The target is a C-type lysozyme inhibitor domain-containing protein from Rhodoplanes elegans.

Target sequence: MYITASAIVISLVVAAGAQEGQRLSCTGAMIEPTALAKTPQTIQVTVKSGNVSVDAGGKTTDARVVSNNTIQLKFEAGDLVGEYFHYTGQLFIIYPSGHLAQMTCSKK

Starting nanobody, numbered sequentially along its chain: QVQLQESGGGLVQPGGSLRLSCIASGRTQSLIIVGWFRQVPGKERTFVSGIFVPGDSIYYVNSVKGRFTISRDRAKNTVYLQMNSLKPEDTAVYYCAAFSVSLQRFYWGQGTQVTVSS

The predicted pose of the binder on its target:
């Protein structure tokens, strides 16, 4: 006898942005601003406690969430800034050097 | 397919102000980031400020926050950089830049010189 009932009316709650624990698995390219070179890039982004963890090339950077709404997740760490657009699945990261990561992400 | 033309550079004293303009023409609908880089002789171009077009989200590097203001006029396809409280360290060639998502590349203007010197 299962009573799965009550519980969860729920909750097909539409989230107002990225949720705690949300992971983004991203692939794309690192683009050099003054060269015609692009380098394949893989990035993992995890949302946690008002921050995001950006894991790229074995290095992890903790960045502060600046905006988290239904349109975008925006974050920064020092001069590094990133913006993820929910409706296109695209992530852009501008590095202090001027390099740009252009990524397409899957929610996990 | 995109042309960028800067203007507004010049020579100013420390503490002075300049306003740079960048007019974009051609197939500008694919551009998702527009902004400014600068280059000191012998060094690589570095990011200064930019706008993400979809939401007009604005970014500055820390060294210019509070002194520089980026803005744009959509009707004129023009991006501005208001530079206040200029320092000798701001001396550089300033380049307008735009990034095309579909082509995965930057477009550049020819640059405009900004010199801050007493």
């Amino acid at each position: 006898m299962y009573i799965t009932a009550s519980a969860i009316v729920i909750s097909l709650v539409v989230a107002a942005g990225a949720q705690e624990g949300q992971r983004l698995s991203c692939t794309g390219a690192m683009i050099e601003p003054t060269a015609l070179a692009k380098t394949p890039q893989t990035i993992q982004v995890t949302v946690k406690s008002g921050n995001v963890s950006v894991d790229a090339g074995g290095k992890t950077t903790d960045a502060r969430v600046v905006s988290n709404n239904t349109i975008q997740l925006k974050f920064e760490a020092g001069d590094l800034v990133g913006e993820y657009f929910h409706y296109t699945g695209q992530l852009f990261i501008i590095y202090p050097s001027g390099h740009l990561a252009q990524m397409t992400c899957s929610k996990k | 397919q995109v042309q960028l033309q800067e203007s507004g550079g010049g020579l100013v004293q420390p503490g002075g102000s300049l306003r740079l303009s960048c007019i974009a023409s051609g197939r500008t609908q694919s551009l998702i980031i527009v902004g400014w880089f600068r280059q000191v002789p012998g060094k690589e171009r570095t990011f200064v400020s930019g706008i993400f077009v979809p939401g007009d989200s604005i970014y500055y590097v820390n060294s210019v926050k509070g002194r520089f203001t980026i803005s744009r006029d959509r009707a004129k396809n023009t991006v501005y950089l208001q530079m206040n409280s200029l320092k000798p360290e701001d001396t550089a060639v300033y380049y307008c830049a735009a990034f095309s998502v579909s082509l995965q590349r930057f477009y550049w203007g020819q640059g405009t010189q900004v010199t801050v010197s007493s």

All structures and outcomes described here were computed rather than measured, and real binding may differ.

The first mutant carried p.Val101Gln in the binder's CDR3. Val101 lay against target Phe92, and its backbone formed a hydrogen bond with target Gln102. For the binder in complex with the target, this was predicted to be an affinity-neutral change, so the starting design remained the reference. The glutamine only grazed target Gln90 and Gln102, while binder Gln104 gained a hydrogen bond to Gln102. That gain may have offset the loss of the valine's contacts.

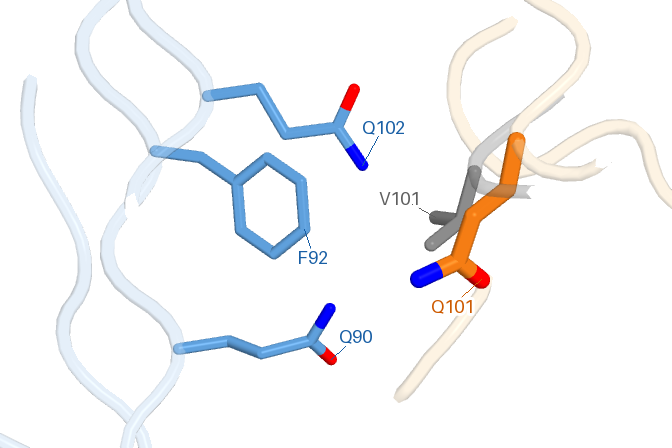
The p.Val101Gln edit, with the old side chain in gray, the new one in orange, and target Gln90, Phe92 and Gln102 in blue. These views use one predicted model apiece and draw its polar contacts as dashes; the text follows the consensus of the predictions, so the two can differ.

In CDR1, p.Ile33Phe put an aromatic ring in place of a branched side chain that touched target Leu100. Computed against the reference, the outcome was negative for binding, and the edit was dropped. The mutant could not be placed reliably on the target, so its contacts offered no explanation. One possibility is that the larger, rigid ring did not fit among the neighbors it had in this design.

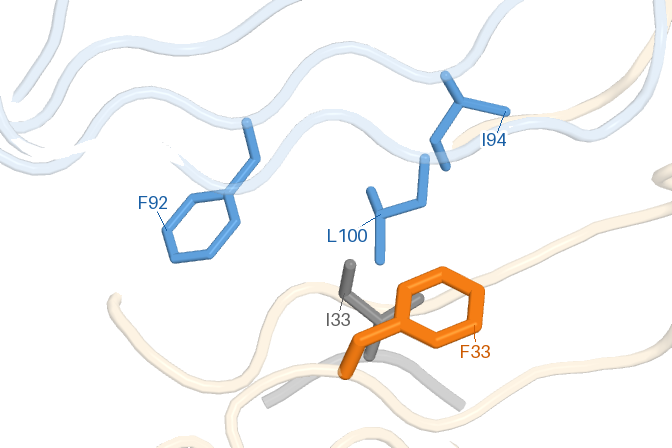
The p.Ile33Phe edit with target Phe92, Ile94 and Leu100.

The next mutant combined p.Ser57Arg and p.Tyr59Ile in CDR2 with p.Phe99Trp in CDR3. Ser57 had hydrogen-bonded to target Lys74 and Glu83, while Tyr59 bonded to Glu83 and rested on Lys74 and Val81. Phe99 had covered target Ile31, Leu100 and Gln102. It would seem that these edits left predicted affinity far lower, and none was kept. No dependable binding geometry emerged. The set removed the hydroxyls serving Glu83, put a positive charge near Lys74 and enlarged a packed ring, and any of these could have contributed.

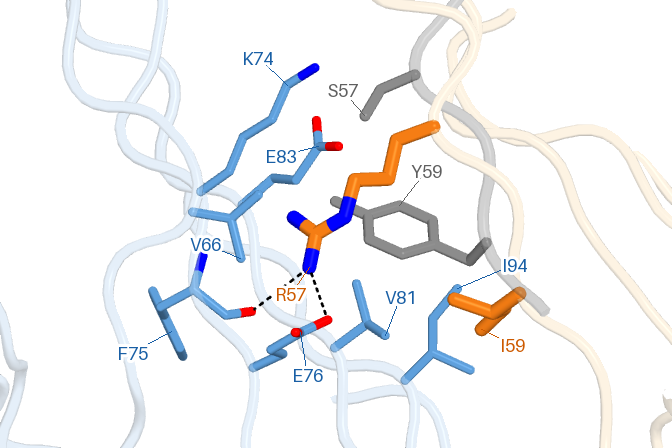
The p.Ser57Arg and p.Tyr59Ile edits among target residues including Lys74, Val81 and Glu83.

Another mutant joined p.Gly55Ser in CDR2 to p.Phe99Tyr and p.Gln104Met in CDR3. Gly55 had no consistent contact, Phe99 sat on target Ile31, Leu100 and Gln102, and Gln104 leaned on Gln102. In this model, the edits appeared to leave the binder better at binding the target, and the mutant became the reference.

Ser55 now hydrogen-bonded to target Glu83. Tyr99 preserved the packing of the phenylalanine and added a hydrogen bond to target Gln102, while Met104 reached target Ile31 as well as Gln102. Each edit thus added an interaction without giving up an existing partner, which plausibly explains the gain, although the credit cannot be divided among them.

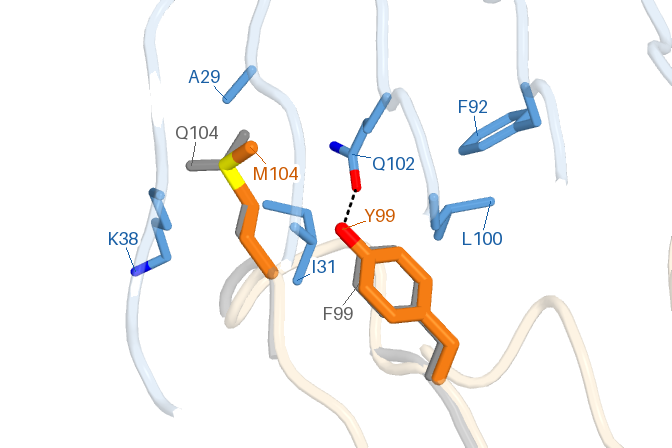
The p.Phe99Tyr and p.Gln104Met edits among target residues including Ile31, Leu100 and Gln102.

The edit p.Ser57Tyr enlarged a CDR2 residue that, in the new reference, hydrogen-bonded to target Gln72 and Glu83 and touched Lys74. In its presence, predicted binding appeared diminished, and the serine was retained. Tyr57 lay against target Val66 and Lys74 but lost the hydrogen bonds, and binder Tyr59 traded its contact with Lys74 for one with target Ile94. Tyrosine also has a hydroxyl, but holds it much farther from the backbone, probably too far to serve the same partners.

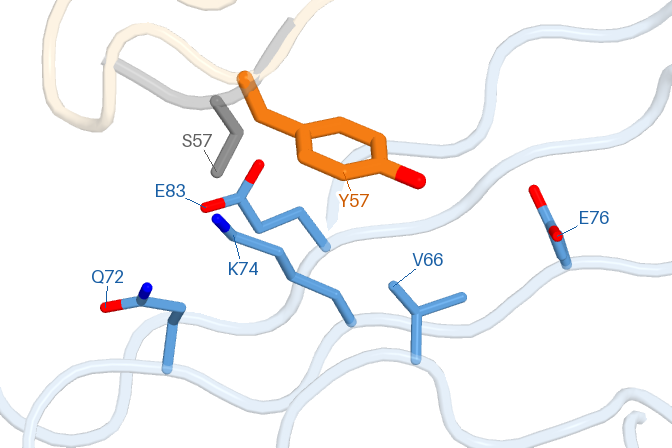
The p.Ser57Tyr edit with target Val66, Gln72, Lys74, Glu76 and Glu83.

With p.Ile32Ser, a small polar residue replaced a CDR1 isoleucine that rested on target Phe92. In the modelled complex, this variant was an affinity-neutral change, and it was not carried forward. Ser32 made no lasting contact, while binder Val101 picked up packing against target Gln102. The isoleucine's contact therefore seemed either minor or easily compensated.

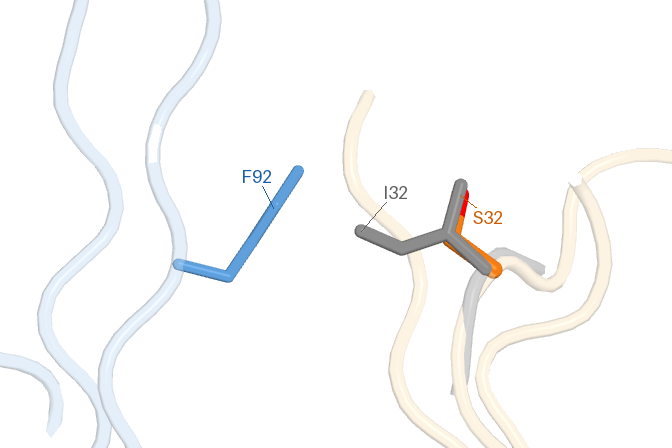
The p.Ile32Ser edit with target Phe92.

The edit p.Ile33Phe was then made in the current reference, where Ile33 touched both Ile94 and Leu100 of the target. The computed outcome against that reference was strongly negative for binding, and the isoleucine stayed. Phe33 held on to Ile94 but lost Leu100. With these neighbors, the ring apparently could not settle where it would reach both hydrophobic side chains.

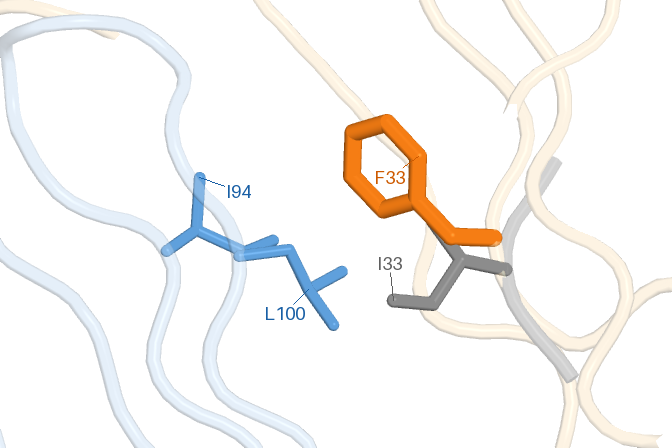
The p.Ile33Phe edit with target Ile94 and Leu100.

In CDR2, p.Phe52Asp replaced a ring that lay across Glu83, Phe85, Phe92 and Ile94 on the target's strands. It would seem that this edit left predicted affinity much lower, and it was discarded. The mutant had no well-defined position on the target, so the reason must be inferred from the reference. Aspartate would remove a broad nonpolar surface and put a negative charge beside target Glu83, in surroundings poorly suited to replacing the water that a carboxylate sheds.

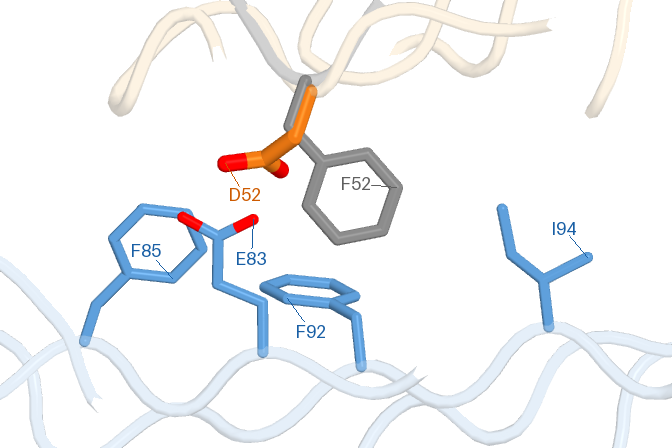
The p.Phe52Asp variant laid onto the reference's pose, with target Glu83, Phe85, Phe92 and Ile94.

A mutant spanning the three CDRs carried p.Ile32Phe, p.Ser57Thr and p.Phe106Met. Ile32 had touched target Phe92, and Ser57 had bonded to target Gln72 and Glu83 while contacting Lys74. Phe106 had rested on target Ile31, Pro33 and Leu100. In this model, the combination appeared to leave the binder far worse at binding, and the reference stood. The placement of the complex was too uncertain for contacts to be read. Extra bulk at 32, branching at 57 and loss of the flat ring at 106 were all possible causes.

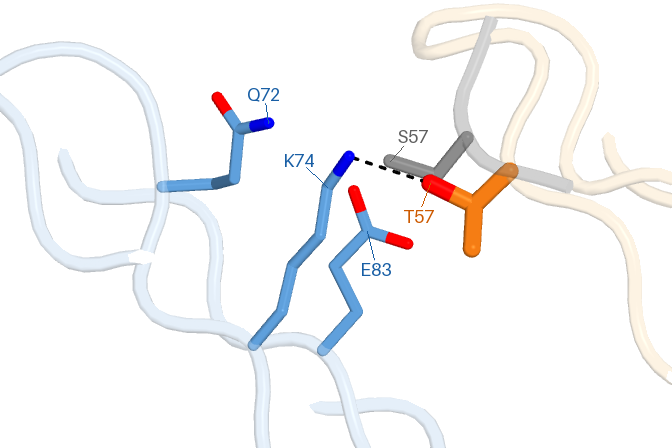
The p.Ser57Thr edit with target Gln72, Lys74 and Glu83.

The edit p.Val101Ile added one carbon to the CDR3 valine, which still touched target Phe92 and bonded through its backbone to target Gln102. With this edit present, predicted binding appeared unaffected, and the valine was kept. Ile101 reproduced the same interactions. A backbone hydrogen bond does not need a particular side chain, and the added carbon apparently found nothing new to cover.

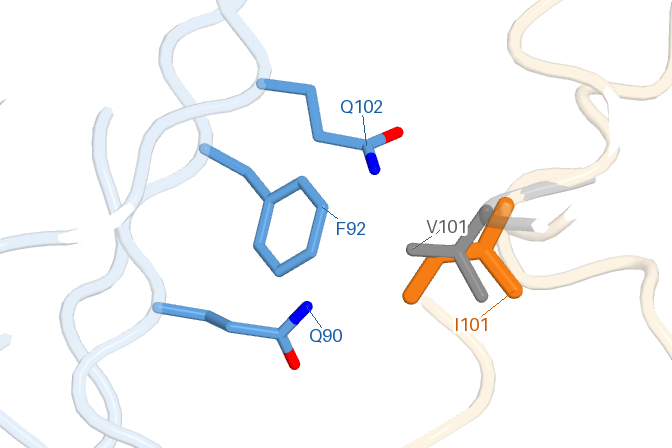
The p.Val101Ile edit with target Gln90, Phe92 and Gln102.

Next, p.Phe52Met exchanged the CDR2 ring lying on target Glu83, Phe85, Phe92 and Ile94 for a flexible nonpolar chain. For the binder in complex with the target, this was predicted to be an affinity-enhancing change, and the mutant became the reference. Met52 touched Glu83, Phe85 and Phe92 but no longer Ile94, so the contacts alone did not explain the gain. Methionine may have fitted the aromatic rings with less strain. Taken with the aspartate result, this suggested that position 52 needed hydrophobic character but not necessarily a ring.

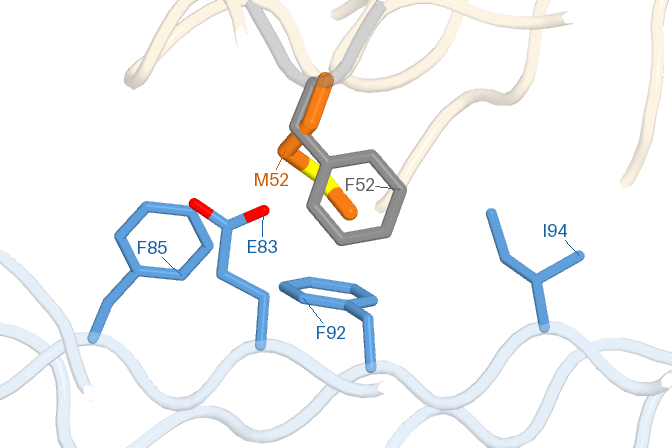
The p.Phe52Met edit with target Glu83, Phe85, Phe92 and Ile94.

On this background, p.Val101Gln was made again, replacing a valine with the same Phe92 contact and backbone bond to Gln102 on the target. Computed against the reference, the outcome was positive for binding, and the edit was carried forward. Gln101 preserved those interactions and added a hydrogen bond to target Gln90, while binder Ser57 gained one to target Lys74.

In the starting design, the same glutamine had made only glancing contact. The intervening edits may have positioned CDR3 so that the amide could reach Gln90 without costing the backbone bond, something the nonpolar valine and isoleucine side chains could not offer.

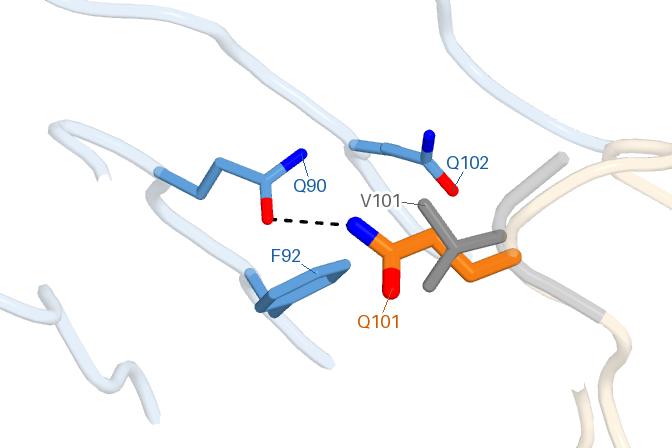
The p.Val101Gln edit with target Gln90, Phe92 and Gln102.

The following mutant carried p.Ser55Thr in CDR2 and p.Tyr99His, p.Gln101Lys and p.Met104Ile in CDR3. Ser55 had bonded to target Glu83 and touched Phe85, and Tyr99 had covered target Ile31, Leu100 and Gln102, bonding to the last. Gln101 had engaged target Gln90, Phe92 and Gln102, and Met104 had touched target Ile31, Lys38 and Gln102. It would seem that together the edits left predicted affinity far lower, and all were dropped. No trustworthy arrangement of the complex was obtained. A smaller ring, a new charge and added branching could each have disturbed the fit, but their effects were not separable.

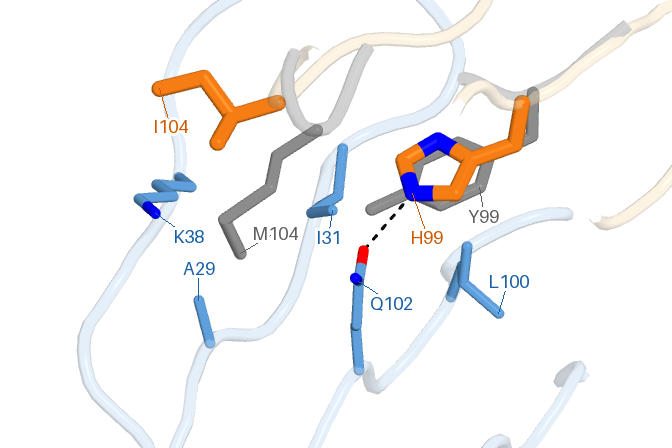
The p.Tyr99His and p.Met104Ile edits with target Ala29, Ile31, Lys38, Leu100 and Gln102.

Another mutant combined p.Ser30Asn, p.Leu31Ile and p.Ile33Phe in CDR1 with p.Pro54Leu in CDR2. Binder Ser30 and Leu31 had no persistent target contacts, Ile33 touched target Leu100, and Pro54 touched target Phe85. In this model, the set appeared to leave the binder better at binding the target, and it became the reference.

The new residues at 30 and 31 likewise made no regular contact. Phe33 now reached both target Ile94 and Leu100, and Leu54 spanned target Phe85 and Phe92. Around them, binder Phe47 moved from Ile94 to Gly98, Tyr59 gained Ile94, Met52 lost Phe85, and Ser57 stopped packing on Lys74. Phe33 alone had twice lowered predicted binding, so its accommodation here probably depended on changed neighbors, perhaps the flexible Met52 or the accompanying edits. The gain could be assigned only to the set.

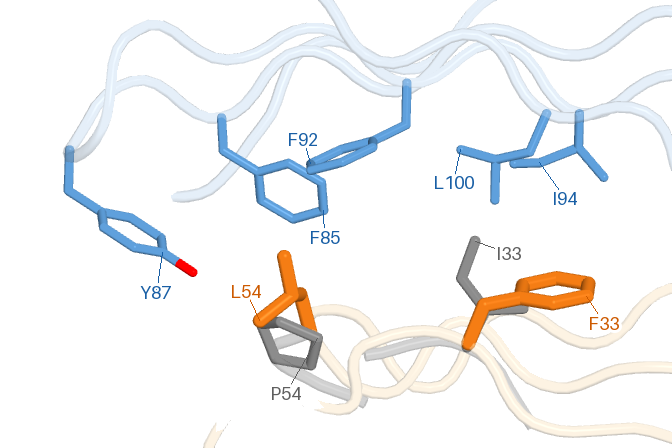
The p.Ile33Phe and p.Pro54Leu edits with target Phe85, Tyr87, Phe92, Ile94 and Leu100.

The edit p.Leu54Phe put a ring in place of the CDR2 leucine spanning target Phe85 and Phe92. In its presence, modelled binding appeared diminished, and the leucine stayed. Phe54 touched only Phe85. Binder Phe47 regained target Ile94, but Ser57 lost its hydrogen bond to target Lys74. The ring was probably a poorer shape for this site and may have nudged the rest of CDR2.

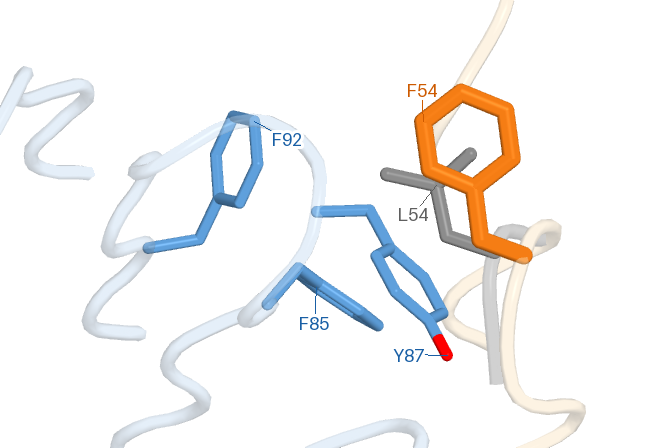
The p.Leu54Phe edit with target Phe85, Tyr87 and Phe92.

In CDR1, p.Ile32Val shortened the side chain resting on target Phe92. The variant was predicted to be an affinity-neutral change and was not adopted. Val32 maintained the contact. As with the earlier serine, this suggested that position 32 tolerated a smaller residue.

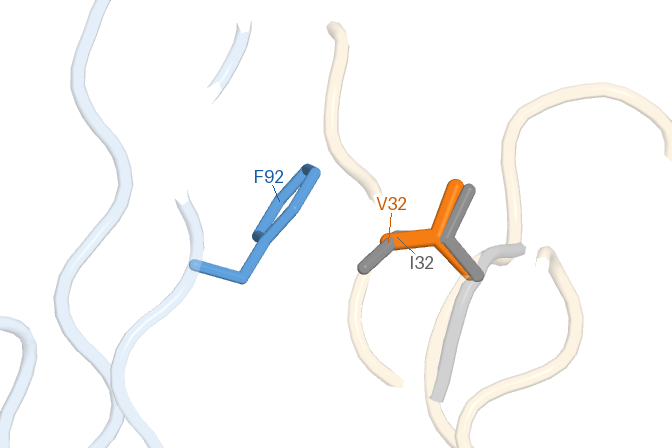
The p.Ile32Val edit with target Phe92.

The edit p.Leu103Ala trimmed a CDR3 residue that only brushed target Lys38. Computed against the reference, the outcome was flat for binding, and the leucine was retained. Ala103 made similarly marginal contact, and binder Met104 lost its packing on target Ile31 with no evident cost. Position 103 seemed to lie at the fringe of the interface.

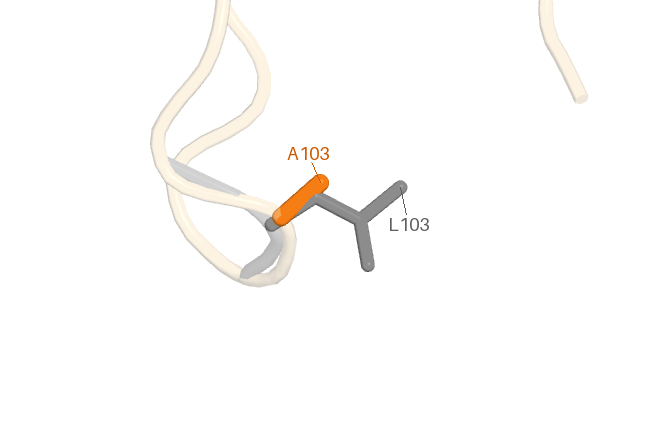
The p.Leu103Ala edit, with no target residue close enough to be drawn.

The best design overall was therefore the reference carrying p.Ser30Asn, p.Leu31Ile, p.Ile33Phe, p.Phe52Met, p.Pro54Leu, p.Gly55Ser, p.Phe99Tyr, p.Val101Gln and p.Gln104Met. It was predicted to bind far better than the starting nanobody, with a confidently modelled interface.

Final sequence: QVQLQESGGGLVQPGGSLRLSCIASGRTQNIIFVGWFRQVPGKERTFVSGIMVLSDSIYYVNSVKGRFTISRDRAKNTVYLQMNSLKPEDTAVYYCAAYSQSLMRFYWGQGTQVTVSS

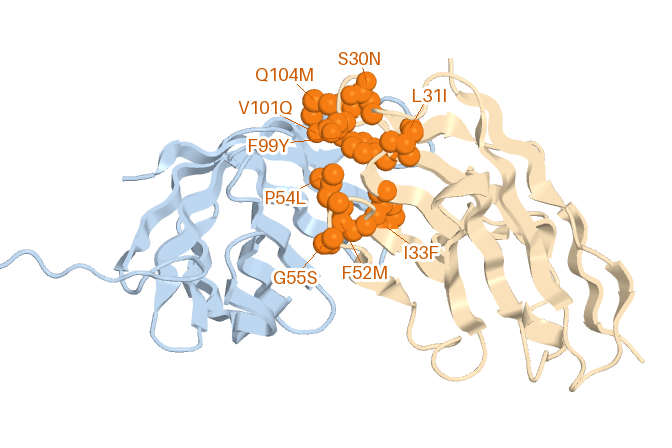
The whole final complex, with the target in pale blue, the binder in pale orange, and side chains that differ from the start as orange spheres.

The predictions favor a binder that covers the target's hydrophobic strand residues with well-fitted nonpolar side chains. Binder Met52 and Leu54 served the patch around target Phe85 and Phe92, and Phe33 bridged Ile94 and Leu100, though only with suitable neighbors. Binder Tyr99, Met104 and Phe106 gathered around target Ile31, with the rings also covering Leu100. Framework residues Phe37, Arg45, Phe47 and Trp108 met the target around Pro33, Thr34 and Gly98, but were never varied.

Beside this packing, the predictions favor neutral hydrogen-bonding groups of the right reach: small serines at binder positions 55 and 57 and a tyrosine at 59 for target Glu83, with Ser57 also serving Lys74. In CDR3, they favor Tyr99 and the backbone of residue 101 for target Gln102, and a glutamine at 101 for Gln90. Positions 32 and 103 tolerated smaller side chains. The changes to avoid, by these predictions, are a negative charge at 52, a bulky aromatic at 54 or 57, and a phenylalanine at 33 introduced without regard to its surroundings.